# A nanobody against a Micrococcus PaaI family thioesterase

The starting design is a 125-residue nanobody that lays its CDR3 loop between a strand and an N-terminal loop of its target, a PaaI family thioesterase from Micrococcus.

Target sequence: RAPPPAVTAAVAPGARFAPKPELANPSGAVHGGAMTLRAVVAAQAAMPDRELYDVQAVRVVFTRPGHGEMVALTRVRHAGRSLRLVDVDLVPVGEDGAPIAEKPMVQVQVTFRAAR

Starting nanobody: QVQLVESGGGVVQTGDSLMLSCTVSGHIFNNFGKGWFRQTPRKQREFVAAINAFGEAIIYGNSVKGRFTVSRDNAKNMVYLRMNSLKPEDTAVYFCAVSPYYNYVSRKEEFYEYWGQGTQVTVSS

Predicted complex (target, then binder):
């Protein structure tokens, strides 16, 4: 029997979600607004001091229709005192639960500005 | 600037254990994911292990799974690699690396932006 395939990636449990059926059209594609909101939530969760910052801007690019279970891959691009830039890619998962990072469905950049 | 320093390398015998440590300067990255890679003179750099910001996602390279354990202590800004049942094939320079991704770990080198200088581990037969 062939050896099991090597594990290439893993995500924290809080990074994945399965959208509710009512957030999808009849073909199963999830509405862009729902994906955007989930990505913003993921960006906020990546900031341990998020209460000190307000969301100033959200930039969204829809690259593929969203179906099924998704993972929010969250990258902090810049973390200064007055501004934070956090990128979130919503990606599908493969059969082993690993994210397919090269096939984003939505790419979101969230700009946070210091509340004080 | 982010600086990563590995420590704990040395010369040991087949079957021994070692623990490597990785410290990170620059507090912005103390909650970020870390990876361990190793390099021998004859081979491309090989993935060893990775752990995300809070230890919720962990992966190992196939050659070390079951023998090596990665862990972290965020209060001390430390990531550890405990290496048990060492073999001559584990001889390499071991590098710690940091990823800007918060909730995701990968074996792919392009997900790591900052790298340490490495620490030598030599396992004698």
């Amino acid at each position: 029997r062939a050896p099991p395939p090597a594990v290439t990636a893993a995500v924290a449990p809080g990074a994945r979600f399965a959208p509710k059926p009512e957030l999808a059209n009849p073909s199963g594609a999830v509405h862009g607004g729902a994906m955007t909101l989930r990505a913003v939530v993921a960006a906020q969760a990546a900031m341990p001091d998020r209460e000190l910052y307000d969301v100033q801007a959200v930039r969204v690019v829809f690259t593929r229709p969203g179906h099924g279970e998704m993972v929010a891959l969250t990258r902090v691009r810049h973390a200064g005192r007055s501004l934070r830039l956090v990128d979130v890619d919503l990606v599908p998962v493969g059969e082993d639960g690993a994210p397919i990072a090269e096939k984003p469905m939505v790419q979101v950049q969230v700009t946070f500005r210091a509340a004080r | 600037q982010v600086q990563l320093v590995e420590s704990g390398g040395g010369v040991v015998q087949t079957g021994d254990s070692l623990m490597l440590s990785c410290t990170v300067s620059g507090h912005i990255f103390n909650n970020f994911g870390k990876g361990w890679f190793r390099q021998t003179p004859r081979k491309q750099r090989e993935f060893v292990a990775a752990i995300n910001a809070f230890g919720e996602a962990i992966i190992y390279g196939n050659s070390v799974k079951g023998r090596f354990t990665v862990s972290r202590d965020n209060a001390k800004n430390m990531v550890y690699l405990r290496m048990n049942s060492l073999k001559p094939e584990d001889t390499a320079v071991y590098f710690c690396a940091v990823s800007p991704y918060y909730n995701y770990v990968s074996r792919k080198e392009e997900f790591y932006e900052y790298w340490g200088q490495g620490t030598q581990v030599t396992v004698s037969s």

Numbering runs sequentially along each chain, without an antibody scheme. CDR3 forms backbone hydrogen bonds with Thr74 and Val76 in the target's strand, and with Thr8, Ala10 and Ala12 in its loop. CDR2 rests against that same loop, while CDR1 reaches the target's Val76 and Ala79.

All structures and binding effects here are a prediction model's presumably reasonable guesses, not measurements. Each mutant is built on, and compared with, the best design so far, called the reference.

## CDR3 and the target's N-terminal loop

What happens when Asn103Arg and Ser106Val are made together? The binder's Asn103 hydrogen-bonds to target Ala12, Ala72 and Thr74, and its Ser106 to the backbone of target Thr8. The mutant underperforms in silico and is dropped. The model cannot place it reliably, so its contacts are unknown. Both mutations replace small polar side chains, and either could be responsible.

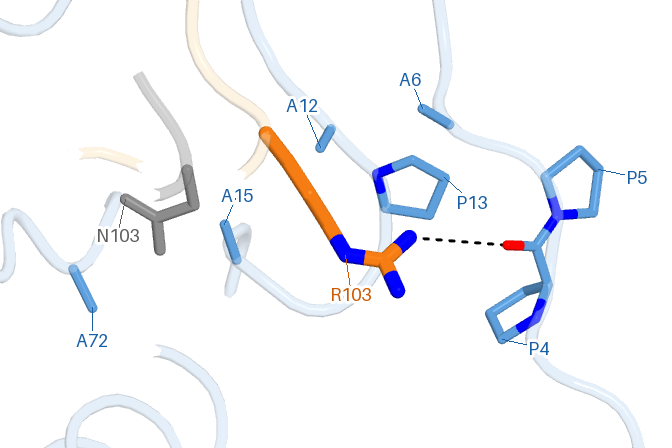
Asn103Arg near target Ala12, Ala15 and Ala72, with the old side chain gray, the new one orange and the target's residues blue. In every panel, a dashed line is a polar contact in that particular model; a bond that most other predictions lack is treated as absent in the text.

How does Arg107Pro fare, given that the arginine lies against target Thr8 and shares a backbone hydrogen bond with it? The modelled interface improves, and this mutant becomes the reference. Proline gives up that bond and meets target Val7. Elsewhere, binder Phe47 reaches target Val7, Phe54 reaches target Pro48, and Asn62 bonds to the backbone of target Pro5. The rigid, nonpolar ring may settle CDR3 against this hydrophobic stretch.

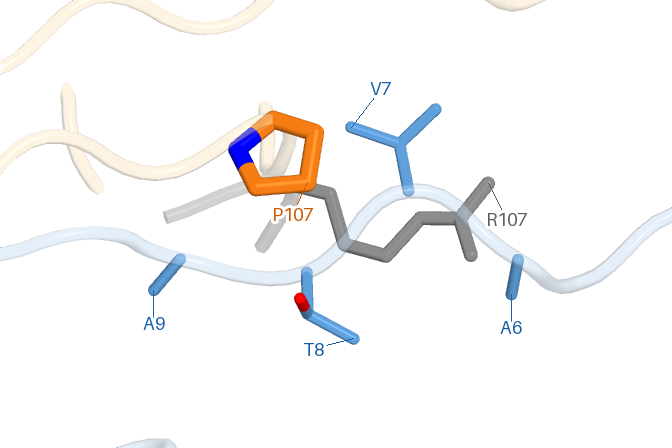
Arg107Pro beside target Val7, Thr8 and Ala9.

## CDR1, CDR3 and the target's strand

What about Ile28Tyr with Asn103Ser? The binder's Ile28 only grazes target Ala79, while Asn103 links the target's loop and strand. The pair is computed to be unfavorable and is set aside. Tyr28 reaches target Val76, Ala79 and Arg84. Ser103 keeps the bonds to target Ala12 and Ala72 but loses those to Thr74. Serine may be too short to bridge the site, though the tyrosine could also be at fault.

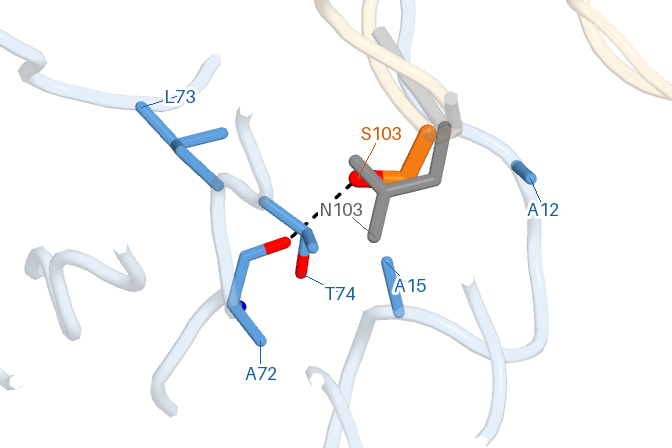
Asn103Ser with target Ala12, Ala72 and Thr74.

What does Tyr102Val do, where the ring touches target Ala46, Met47, Pro48 and Val76 and the backbone bonds to target Thr74? It is expected to enhance affinity greatly and is carried forward. Valine keeps the backbone bond and nestles against target Ala46 and Thr74, while binder Tyr101 gains contact with target Leu73. A compact, branched side chain favors strand geometry and probably fits better between the target's helix and strand.

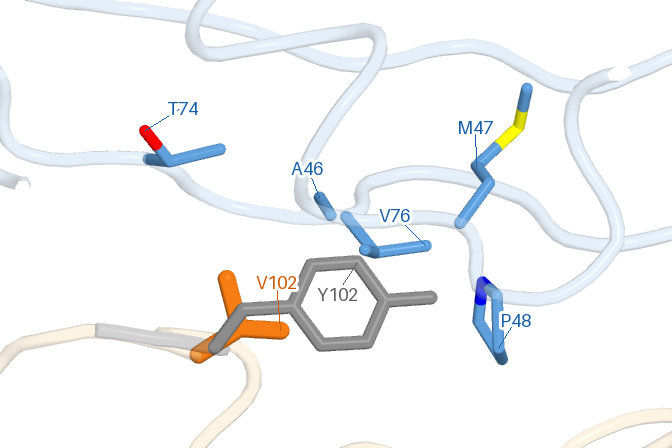
Tyr102Val among target Ala46, Met47, Pro48, Thr74 and Val76.

What follows from Phe32Lys, which replaces a CDR1 ring resting on target Val76? The mutant outperforms the reference in silico and takes its place. Lysine only brushes that valine, but binder Phe54, Tyr104 and Pro107 gain contacts with target Pro48, Ala101 and Ala9, respectively, while Tyr101 and Asn103 lose some packing. The benefit may be indirect, since the lysine's own contacts do not explain it.

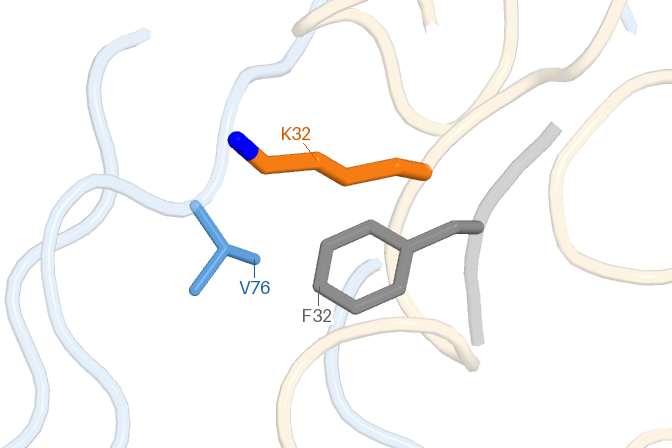
Phe32Lys next to target Val76.

How does Tyr101Trp compare, at a position lying across target Leu73 and Arg75? It is predicted to be harmless but no real gain, so tyrosine stays. Tryptophan keeps both contacts and adds target Thr74. The smaller ring apparently covers the useful surface already.

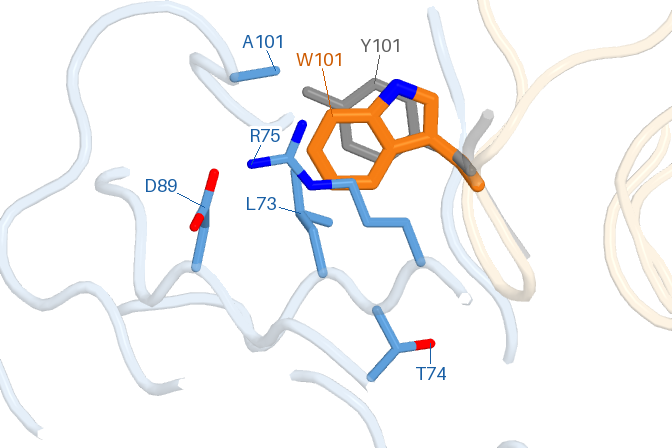
Tyr101Trp over target Leu73, Thr74 and Arg75.

## CDR2 and CDR1 on the flanks

What is the effect of Ala57His in CDR2, where alanine sits against target Ala10 and Val11? The modelled interface deteriorates sharply, and the mutation is discarded. Histidine adds contacts with target Ala12 and Pro13 and a hydrogen bond to the backbone of target Val11. However, binder Phe54, Glu56 and Asn62 lose their contacts with target Pro48, Ala12 and Pro5. The larger side chain probably wedges CDR2 away from its seat.

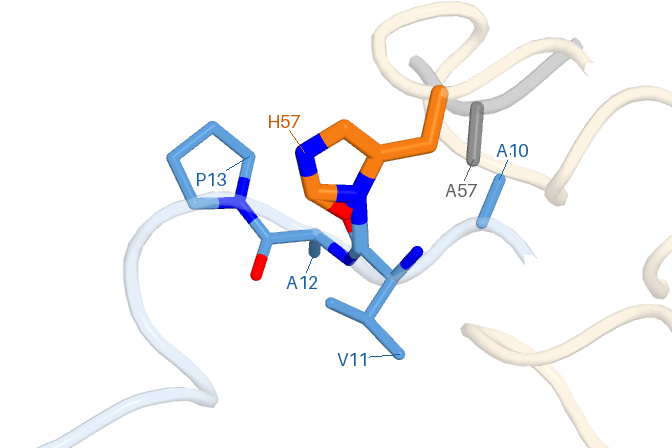
Ala57His along target Ala10, Val11, Ala12 and Pro13.

And Lys32Tyr, replacing the lysine that skims target Val76? This is expected to reduce affinity, so lysine remains. Tyrosine touches the valine just as lightly, while binder Pro100, Val102 and Tyr104 lose packing against target Arg75, Thr74 and Ala101. Both phenylalanine and tyrosine trail lysine here, suggesting that a ring disturbs the seating of CDR3.

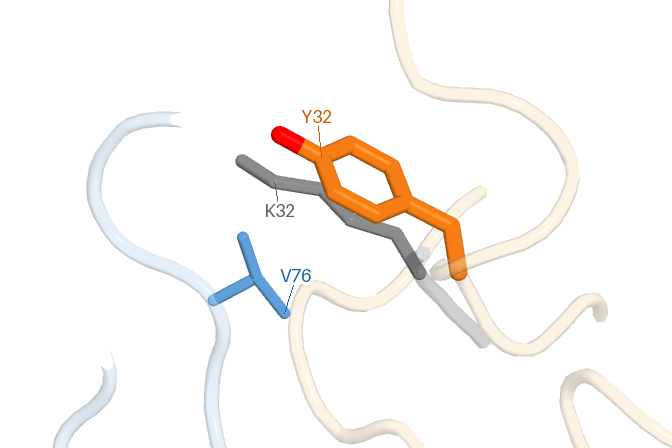
Lys32Tyr next to target Val76.

## The middle of CDR3 and its surroundings

Where does Val102Ala lead, trimming the side chain that meets target Ala46 and Thr74? It is predicted to be harmful and is not kept. The backbone bond to target Thr74 survives, but both packing contacts vanish. Alanine seems too small to fill the space.

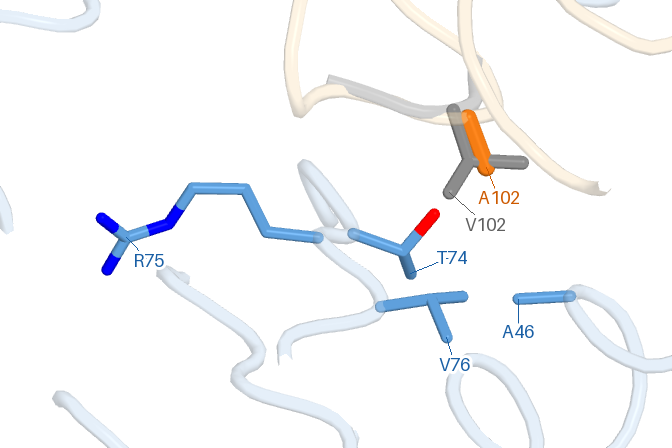
Val102Ala near target Ala46 and Thr74.

What do Phe54Leu and Tyr104Asn do together? The binder's Phe54 touches target Pro48, and its Tyr104 lies among target Ala9, Leu73, Pro99 and Ala101. The pair is computed to be strongly unfavorable and is dropped. Leu54 still meets the proline. Asn104 touches target Val11 and Leu73 and bonds to the backbone of target Ala72, but leaves Ala9, Pro99 and Ala101. CDR2 also loses contacts, despite a new salt bridge from binder Lys108 to target Asp96. Removing a ring from a nonpolar pocket is a plausible cause, though neither mutation is tested alone.

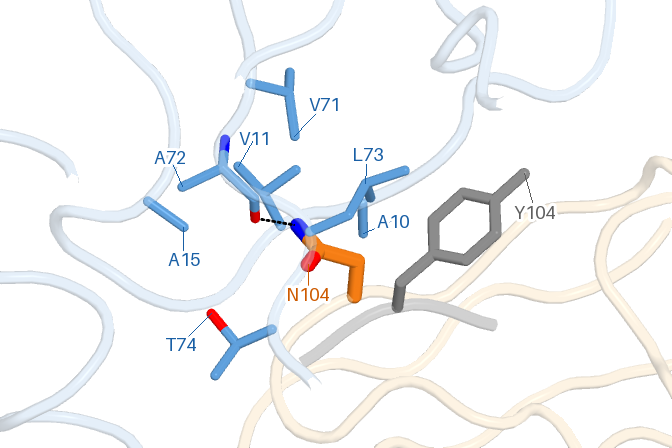
Tyr104Asn with target Val11, Ala72 and Leu73.

How does Val102Tyr fare in the present reference, where valine contacts target Ala46 and Thr74? It underperforms by a wide margin in silico, and valine stays. Tyrosine keeps those contacts and adds a hydrogen bond to the backbone of target Ala45, but binder Phe54 and Glu56 lose touch with target Pro48 and Ala12. The bulky ring likely shifts CDR2, making valine the best fit of the sizes tried.

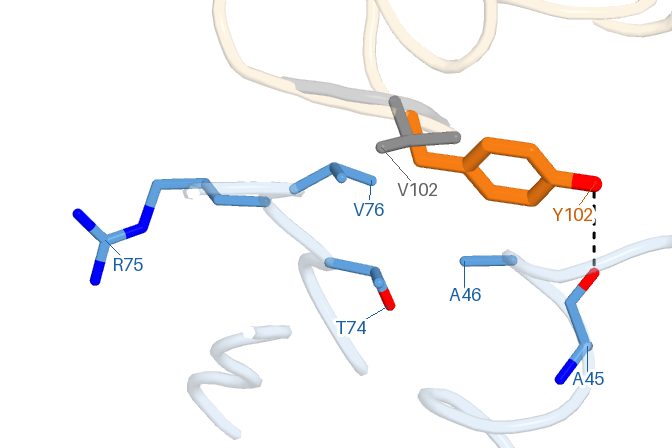
Val102Tyr near target Ala45, Ala46 and Thr74.

What comes of Tyr101Phe, which removes the hydroxyl from the ring over target Leu73 and Arg75? The modelled interface is essentially unchanged, and the reference stands. Phenylalanine makes the same contacts, so the hydroxyl appears dispensable.

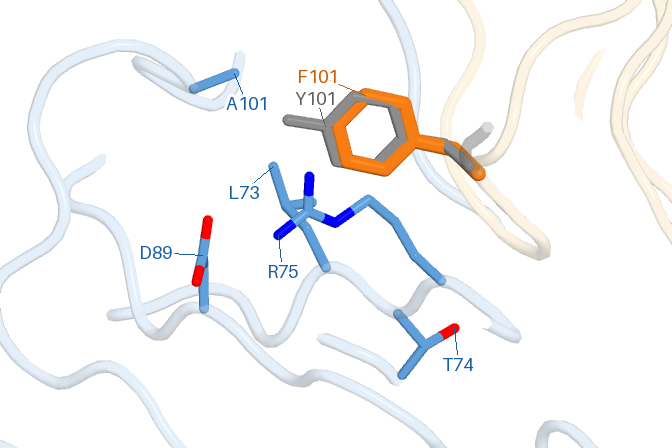
Tyr101Phe over target Leu73 and Arg75.

What about Tyr101Leu, an aliphatic replacement for the same ring over target Leu73 and Arg75? It is expected to reduce affinity severely and is discarded. Leucine holds on to the target's arginine but misses Leu73. Binder Tyr104 and Phe111 both lose target Ala101, although Tyr104 gains target Val11. Since all three aromatics perform alike, the site probably needs a broad, flat face.

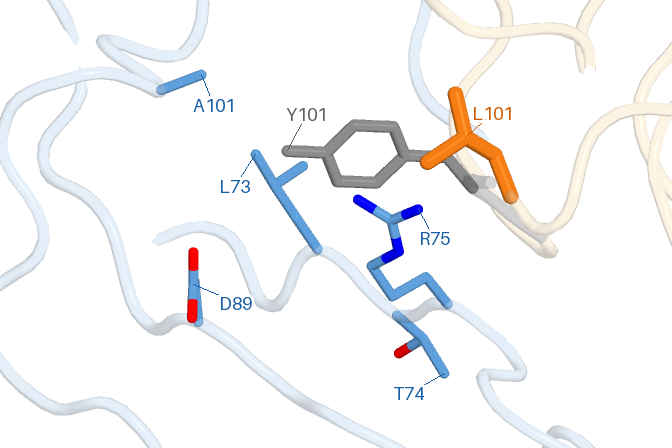
Tyr101Leu over target Leu73 and Arg75.

## CDR1 and the later part of CDR3

How do Asn31Phe and Tyr104Trp perform together? The binder's Asn31 lightly touches target Ala46, Pro48 and Val76, while Tyr104 occupies the pocket of target Ala9, Leu73, Pro99 and Ala101. The pair is predicted to be helpful, and both mutations enter the reference. Phe31 settles against target Val76 and Ala79, Trp104 adds target Val11 to the tyrosine's contacts, and binder Ile28 gains target His78. Both rings plausibly bury more nonpolar surface, but their contributions cannot be separated.

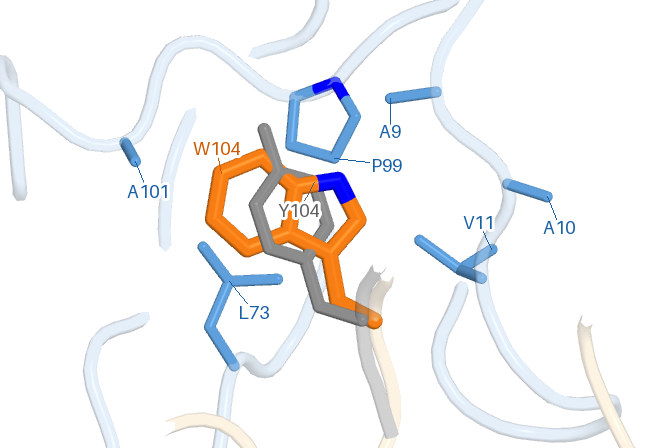
Tyr104Trp among target Ala9, Val11, Leu73, Pro99 and Ala101.

What does Glu110Lys bring to a position with no consistent target contact? It is computed to be about neutral and is not adopted. Lysine forms a salt bridge with target Glu102. That pairing may gain little because water competes for both charges.

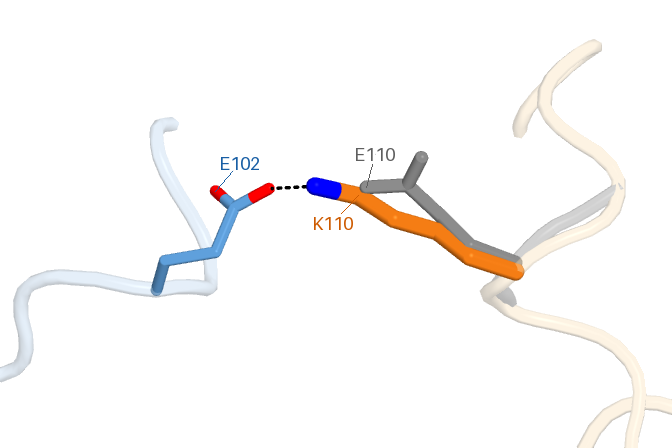
Glu110Lys near target Glu102.

## What this target wants from a binder

The best design carries Asn31Phe, Phe32Lys, Tyr102Val, Tyr104Trp and Arg107Pro. It far outperforms the start in silico, and its interface is predicted with confidence.

Final nanobody: QVQLVESGGGVVQTGDSLMLSCTVSGHIFNFKGKGWFRQTPRKQREFVAAINAFGEAIIYGNSVKGRFTVSRDNAKNMVYLRMNSLKPEDTAVYFCAVSPYVNWVSPKEEFYEYWGQGTQVTVSS

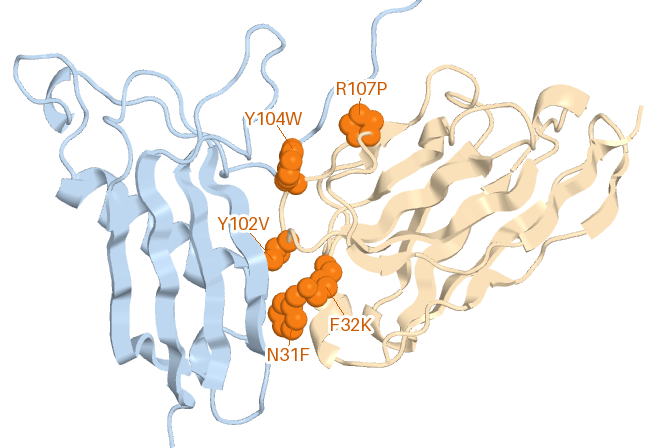
The final complex, with the target pale blue, the binder pale orange and side chains that differ from the start as orange spheres.

The predictions favor a CDR3 whose backbone bonds to target Ala10, Ala12 and Thr74, with closely fitted side chains around it. Binder position 101 wants an aromatic ring over target Leu73 and Arg75, and 102 a compact valine beside target Ala46. Asn103 bridges the target's loop and strand and seems worth keeping. At 104 they lean toward a large aromatic in the nonpolar pocket, although mutations at 103 and 104 are only tested in pairs. Proline at 107 suits target Val7 and Ala9.

On the binder's flanks, the predictions favor a small residue at 57, lysine over an aromatic at 32, and possibly phenylalanine at 31. They argue against bulk at 57 or 102, alanine at 102 and leucine at 101. Above all, they discourage adding a hydrogen bond at the cost of neighboring contacts.